# Designing a minibinder against a tRNA methyltransferase

How can a small helical protein grip a surface that mixes greasy side chains with charges and exposed backbone? It must cover the nonpolar parts while giving buried polar groups partners to replace the water they lose. Our target, a putative tRNA (cytidine(34)-2'-O)-methyltransferase from a Cloacimonadota bacterium, poses this problem across its helices and loops.

Target sequence: MEKIQIALIEPEIPGNTGSIARTCVATDTFLTIVGPIPFDISDKQVRRAGLDYWPHLRHEYLNSFEEFLKKYQNRRLILTSARLGENYSDFKFQKGDILLMGKETMGIEKGFLHSGKHPVVHLPMWGETRSLNLANASTVFLYEAYRQLGFGV

Starting binder, 79 residues: MELSPEERAELERQRAEDERDAKQLVRILFHRAKGMGPEEAERFLRELYAGFALNSDRLGEAYERYYREERARQERERQ

The two are predicted to dock like this:
């Protein structure tokens, strides 16, 4: 069982997904990409973009959020939000957790965030800035989870 | 080679975004490092720096700059 997994729900910007994938390779994290997505991640297109790390990426693509929820119905999902839930540093990650990152423009759907079915975490923010780039936020969450659980397999 | 006005504007926008993120990241991570021993805190912050720099040279450079500024600020407070 993975110490932690990360899932990107309908990511919109290819550069962010590429950066998150690079971080996943560096930390040996399994990456789930949940469609639909507006860009091409085929092997040919990845090679054309020069993403040399992609062959080392352990990942899957699922066609919809419904398919994702069905596949992972018995796992704990950790929802991320700009403002809701617990401060990430107070949250206790567990082996097998799946970290969910929402789409760049809207985050995770609000009905799902408010459902009460899954823990919600956020990063503390100061001043007028209220969000971080998706890849940067993902790195902060992943490294905190690994700090708690131990780096490596 | 000379950048077009559009290319220059995009580069400046990317730099501005990286600056804002780097500043917030340093704040978040130094706040997270509170209560850690000095060696643990330095290791934690260095590992995160490596993660950010892996994905963007501009972000890594901005992060390092704000990191050094925060370290200097904390040193002045100890005096």

All structures and binding outcomes here are computed, with none measured at the bench. Each design mutates the best design so far and is compared with it. Mutated residues always belong to the binder.

## 1. Glu40Ala and Leu48Ala

In helix 2, Glu40 grazes the target's Arg147, and Leu48 rests against its Tyr143.

The pair is predicted to destabilize the complex greatly, and no reliable binding arrangement emerges. Alanine probably leaves a gap beside the tyrosine ring, though either truncation could be responsible.

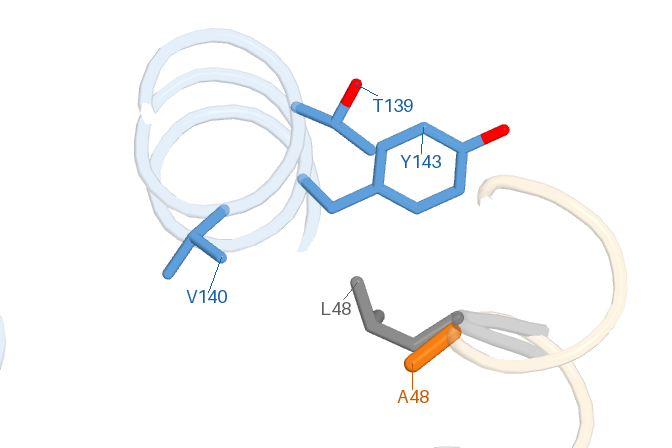
Leu48Ala near the target's Thr139, Val140 and Tyr143, with the old side chain gray, the new one orange and target residues blue. Throughout, dashed lines are the polar contacts of just the one model drawn; only those that persist from model to model count as bonds in the text.

## 2. Gln24Arg and Arg32Pro

In helix 1, Gln24 lies against the target's Met125 and hydrogen-bonds to the backbone of Trp126 and Thr129. Arg32 contacts the target's Tyr88 and Ser89 and forms a salt bridge with Glu144.

Severe destabilization is predicted, leaving the binder's placement uncertain. Arginine may fit the backbone groups poorly, while proline removes a charge and tends to break helices.

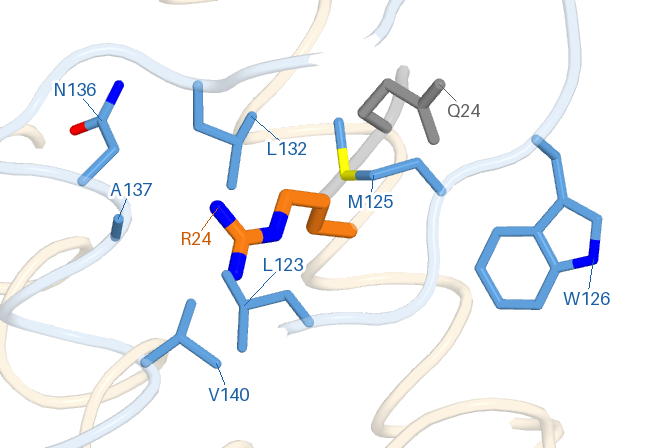
Gln24Arg, laid onto the earlier design's pose, near the target's Met125 and Trp126.

## 3. Glu47Val and Leu59Tyr

Glu47, in helix 2, brushes the target's Tyr143 and Phe151. Leu59, in helix 3, just reaches its Asn136.

The predicted complex is much less stable. Val47 sits against both rings and Tyr59 remains marginal, but the binder's Gln24 loses its bond to the target's Thr129 backbone, and its Asn55 stops packing against Ser19. A small shift of the binder may outweigh the local gain.

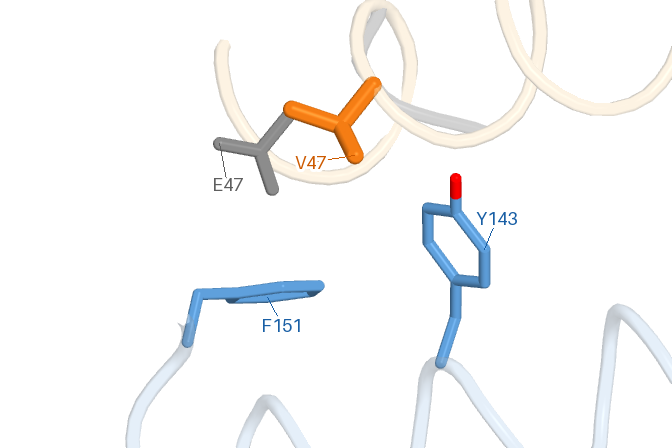
Glu47Val beside the target's Tyr143 and Phe151.

## 4. Ile28Val, His31Met and Phe52His

In helix 1, Ile28 nestles among the target's Tyr88, Leu123, Pro124 and Trp126, and His31 also touches Trp126. Phe52, in helix 2, covers the target's Thr139 and Val140.

Together these are predicted to destabilize the complex sharply, with no trustworthy structure to inspect. A shorter residue at 28 and a more polar ring at 52 plausibly weaken nonpolar packing.

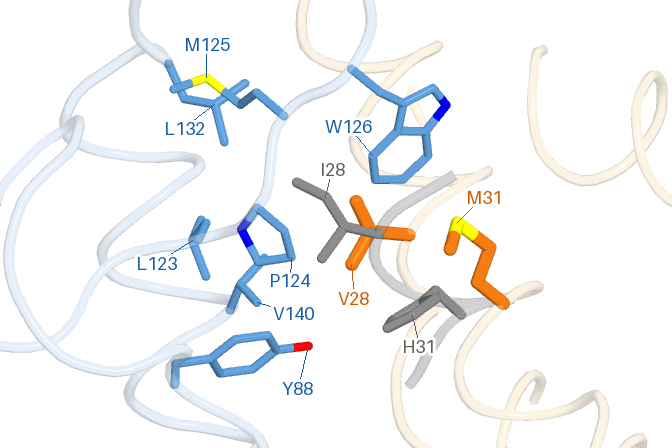
Ile28Val and His31Met near the target's Tyr88, Leu123, Pro124 and Trp126.

## 5. Asp21Ser, Arg27Asn and Glu40Asp

Asp21, in helix 1, touches the target's Leu132 and hydrogen-bonds to Asn136 and the Asn133 backbone. Arg27 lies against the target's Trp126, and Glu40 skims Arg147.

Predicted stability falls steeply, and the binder finds no convincing position. Every replacement is shorter, so these partners may now be out of reach.

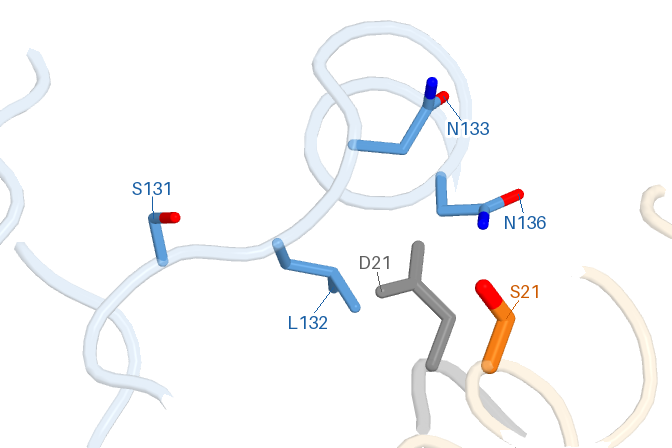
Asp21Ser near the target's Leu132, Asn133 and Asn136.

## 6. Leu29Trp and Glu40Tyr

Leu29, in helix 1, lightly touches the target's Tyr88 and Val140, much as Glu40 touches Arg147.

These aromatics are predicted to destabilize the complex heavily. The binding arrangement becomes uncertain, and such faint original contacts do not explain the loss.

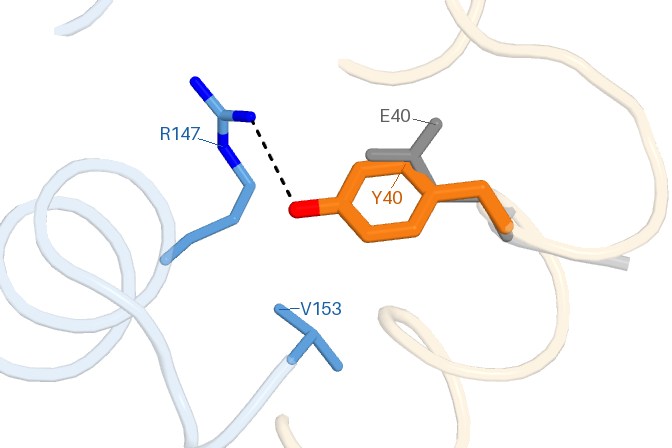
Glu40Tyr near the target's Arg147 and Val153.

## 7. Ile28Leu and Arg32Val

Ile28 occupies the nonpolar patch around the target's Tyr88 and Leu123, while Arg32 pairs with its Glu144.

The prediction is a far less stable complex with no dependable geometry. Valine cannot form the salt bridge, and leucine's different branching may suit the patch less well. The two effects cannot be separated.

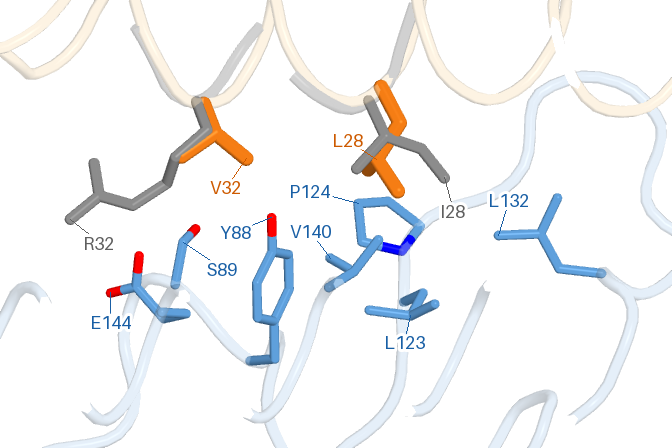
Ile28Leu and Arg32Val near the target's Tyr88, Leu123 and Glu144.

## 8. Asp21Gln and His31Leu

Asp21 bonds to the target's Asn133 backbone and Asn136, and His31 leans on its Trp126.

This design is predicted to destabilize the complex, though less drastically than the preceding ones. Gln21 keeps the hydrogen bonds, and Leu31 touches the target's Pro124 as well as Trp126. The binder's Leu54 backbone gains a bond to the target's Arg22, but Gln24 loses its bond to the Thr129 backbone. Glutamine's amide may be a partial substitute for the shorter, charged aspartate.

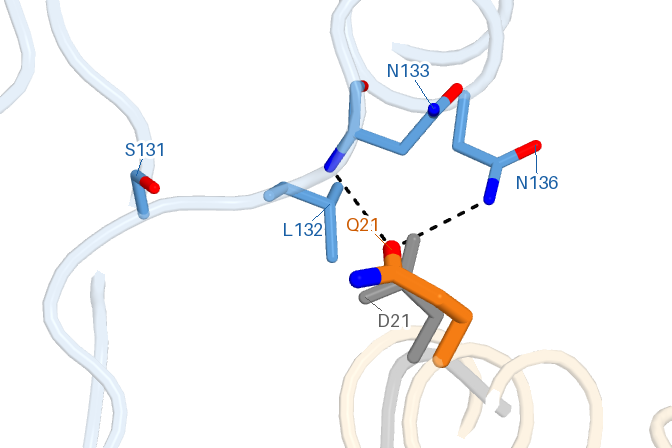
Asp21Gln beside the target's Leu132, Asn133 and Asn136.

## 9. Glu17Gln, Arg27Glu and Leu29Arg

Along helix 1, Glu17 grazes the target's Asn133, Arg27 rests on Trp126, and Leu29 brushes Tyr88 and Val140.

A large destabilization is predicted, with no credible placement. Glutamate probably suits the electron-rich tryptophan ring less than arginine does, and Arg29 would bring charge near nonpolar surface.

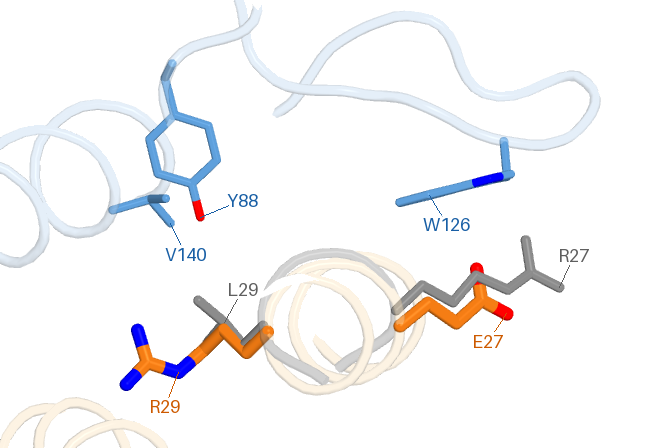
Leu29Arg and Arg27Glu, laid onto the earlier design's pose, near the target's Tyr88, Trp126 and Val140.

## 10. Met36Leu and Glu47Leu

Met36, in the loop after helix 1, just reaches the target's Arg147. Glu47 skims its Tyr143 and Phe151.

The pair is predicted to stabilize the complex and replaces the starting binder as the best design so far. Leu36 packs against Arg147, and Leu47 against both rings. The binder's Phe44 also gains the target's Tyr143 and Glu144, and Leu48 gains Thr139, suggesting that helix 2 seats more snugly. Val47 reached the same rings in design 3, so that contact alone does not guarantee a gain.

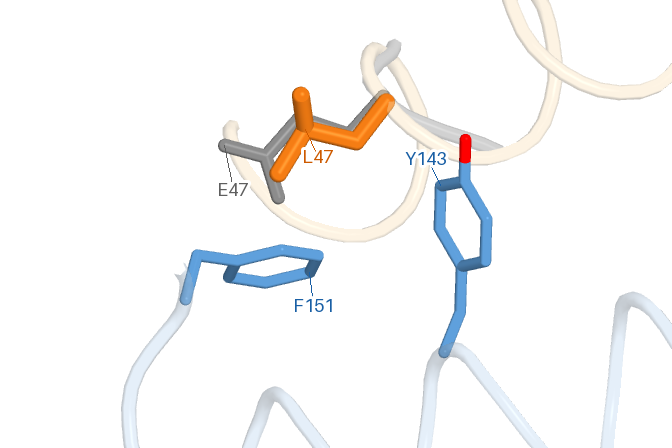
Glu47Leu beside the target's Tyr143 and Phe151.

## 11. Asp21Ser and Leu36Phe

Asp21 still bonds to the target's Asn133 backbone and Asn136, and the newly adopted Leu36 lies against Arg147.

The mutations are predicted to destabilize the complex strongly. Phe36 keeps its contact, but Ser21 loses the hydrogen bonds, and the packing recently gained by the binder's Phe44 and Leu48 disappears. Serine, also present in design 5, seems too short here, although phenylalanine may contribute.

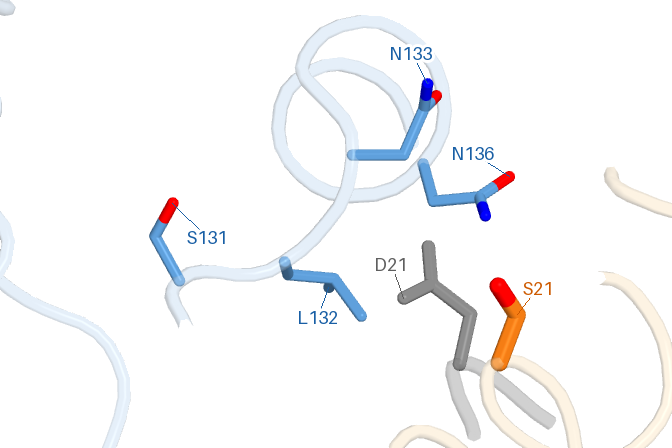
Asp21Ser near the target's Ser131, Leu132, Asn133 and Asn136.

## 12. Glu17Met and Leu59Ala

Glu17 and Leu59 sit at the margin, grazing the target's Asn133 and Asn136, respectively.

Predicted stability drops greatly. Neither new residue keeps a steady target contact, while the binder's Phe52 gains Asn136. These small differences do not explain the result, although Leu59, also replaced in design 3, might support the binder's own fold.

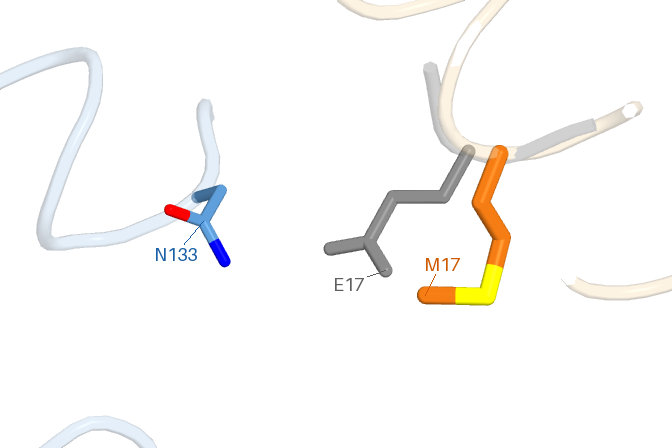
Glu17Met near the target's Asn133.

## 13. Gly51Ala, Asn55Ile and Asp57Pro

In helix 2, Gly51 barely meets the target's Tyr143, while Asn55 hydrogen-bonds to its Arg22, Thr23 and Ser19 backbone. Asp57, in helix 3, has no consistent target contact.

This combination is predicted to stabilize the complex and becomes the best design so far. Ala51 packs against Tyr143, Ile55 touches Ser19 without the hydrogen bonds, and Pro57 stays clear. The binder's Leu48 loses the target's Thr139, and Phe52 loses Val140. Alanine's added methyl and helix preference, or proline's rigidity near the start of a helix, may outweigh these losses.

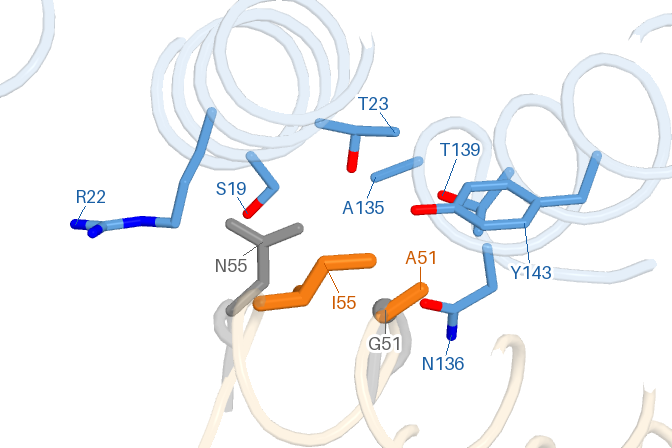
Asn55Ile and Gly51Ala near the target's Ser19, Arg22, Thr23 and Tyr143.

## 14. Asp21Met and His31Glu

Asp21 bonds to the target's Asn133 backbone and Asn136, while His31 contacts its Trp126.

The complex is predicted to be far less stable, and its geometry is unreliable. Methionine cannot reproduce aspartate's hydrogen bonds, and glutamate is probably a poor neighbor for the tryptophan ring.

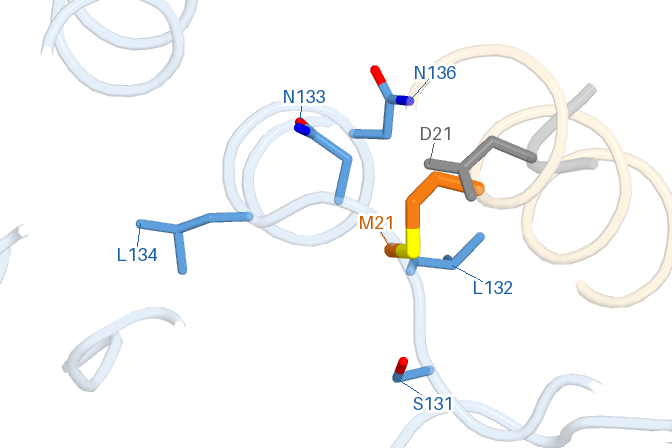
Asp21Met, laid onto the earlier design's pose, near the target's Leu132, Asn133 and Asn136.

## 15. Leu29Phe and Arg58His

Leu29 brushes the target's Tyr88 and Val140. Arg58, in helix 3, makes no lasting target contact.

Stabilization is predicted, making this the best design so far. Neither new residue steadily touches the target, so the effect is probably indirect. The binder's His31 gains the target's Pro124, Phe52 regains Val140, and Arg32 bonds to the Ser89 backbone. Arg32 stops packing against Tyr88 and Glu144, though its salt bridge survives, and Ile55 leaves Ser19.

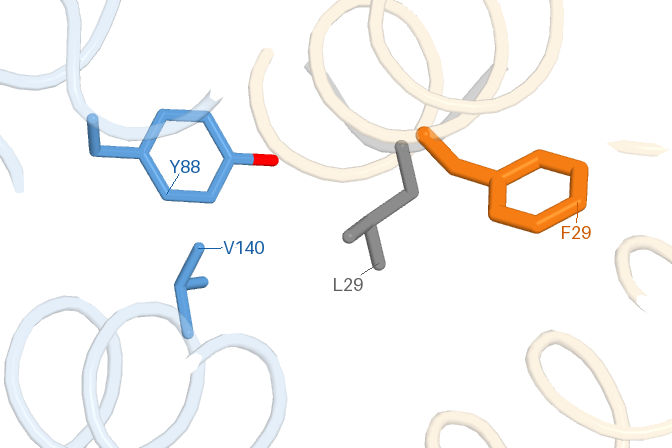
Leu29Phe near the target's Tyr88 and Val140.

## 16. Glu17Pro, Gln24Glu and Ile28Arg

Glu17 now rests against the target's Asn133, Gln24 bonds to its Thr129 and Trp126 backbone, and Ile28 contacts Tyr88 and Leu123.

The trio is predicted to destabilize the complex severely, with no well-defined placement. Proline may distort helix 1, glutamate cannot donate hydrogen bonds as glutamine does, and arginine brings charge into a nonpolar patch.

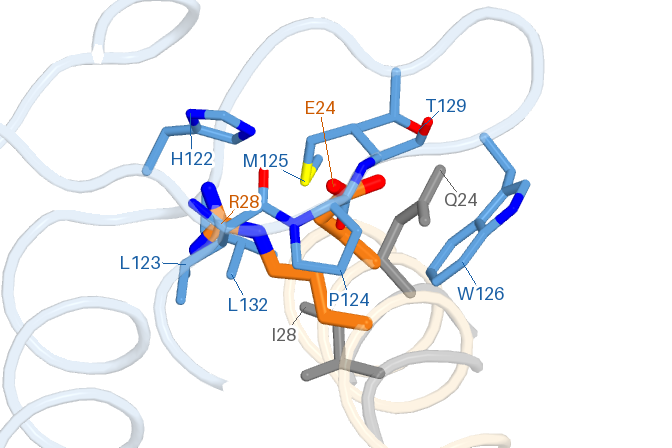
Ile28Arg and Gln24Glu, laid onto the earlier design's pose, near the target's Leu123, Trp126 and Thr129.

## What this target wants from a binder

Design 15 is the best overall, carrying Leu29Phe, Met36Leu, Glu47Leu, Gly51Ala, Asn55Ile, Asp57Pro and Arg58His. Its interface is confidently modelled, and its complex is predicted to be far more stable than the starting one.

Final binder: MELSPEERAELERQRAEDERDAKQLVRIFFHRAKGLGPEEAERFLRLLYAAFALISPHLGEAYERYYREERARQERERQ

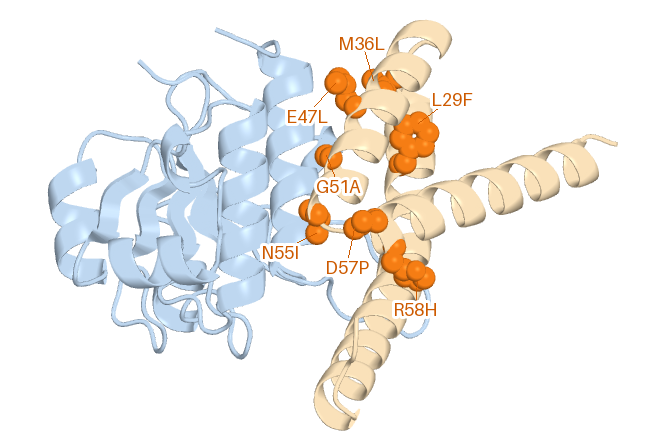
The final complex, with the target pale blue, the binder pale orange and side chains that differ from the start as orange spheres.

No mutation appears alone, so individual roles remain inferences. On helix 1, the predictions favor keeping the polar anchors: Asp21 for the target's Asn133 and Asn136, Gln24 for its Trp126 backbone and Thr129, and Arg32 for its Glu144. Between them, nonpolar Leu25 covers the target's Leu132 and Ile28 its Tyr88 and Leu123, while Arg27 and His31 flank Trp126.

On helix 2, they favor nonpolar side chains, with Phe44, Leu47, Leu48 and Ala51 around the target's Tyr143 and Phe52 over its Thr139 and Val140. The target's Arg147 takes packing from the binder's Leu36 and a salt bridge from Glu40. The hydrogen bonds of the binder's Asn55 appear dispensable.

The predictions argue against removing the polar anchors, shrinking buried side chains, placing acids beside the target's Trp126 or putting proline within helix 1. Even marginal binder residues such as Leu59 deserve caution, since a light touch on the target need not mean a minor role.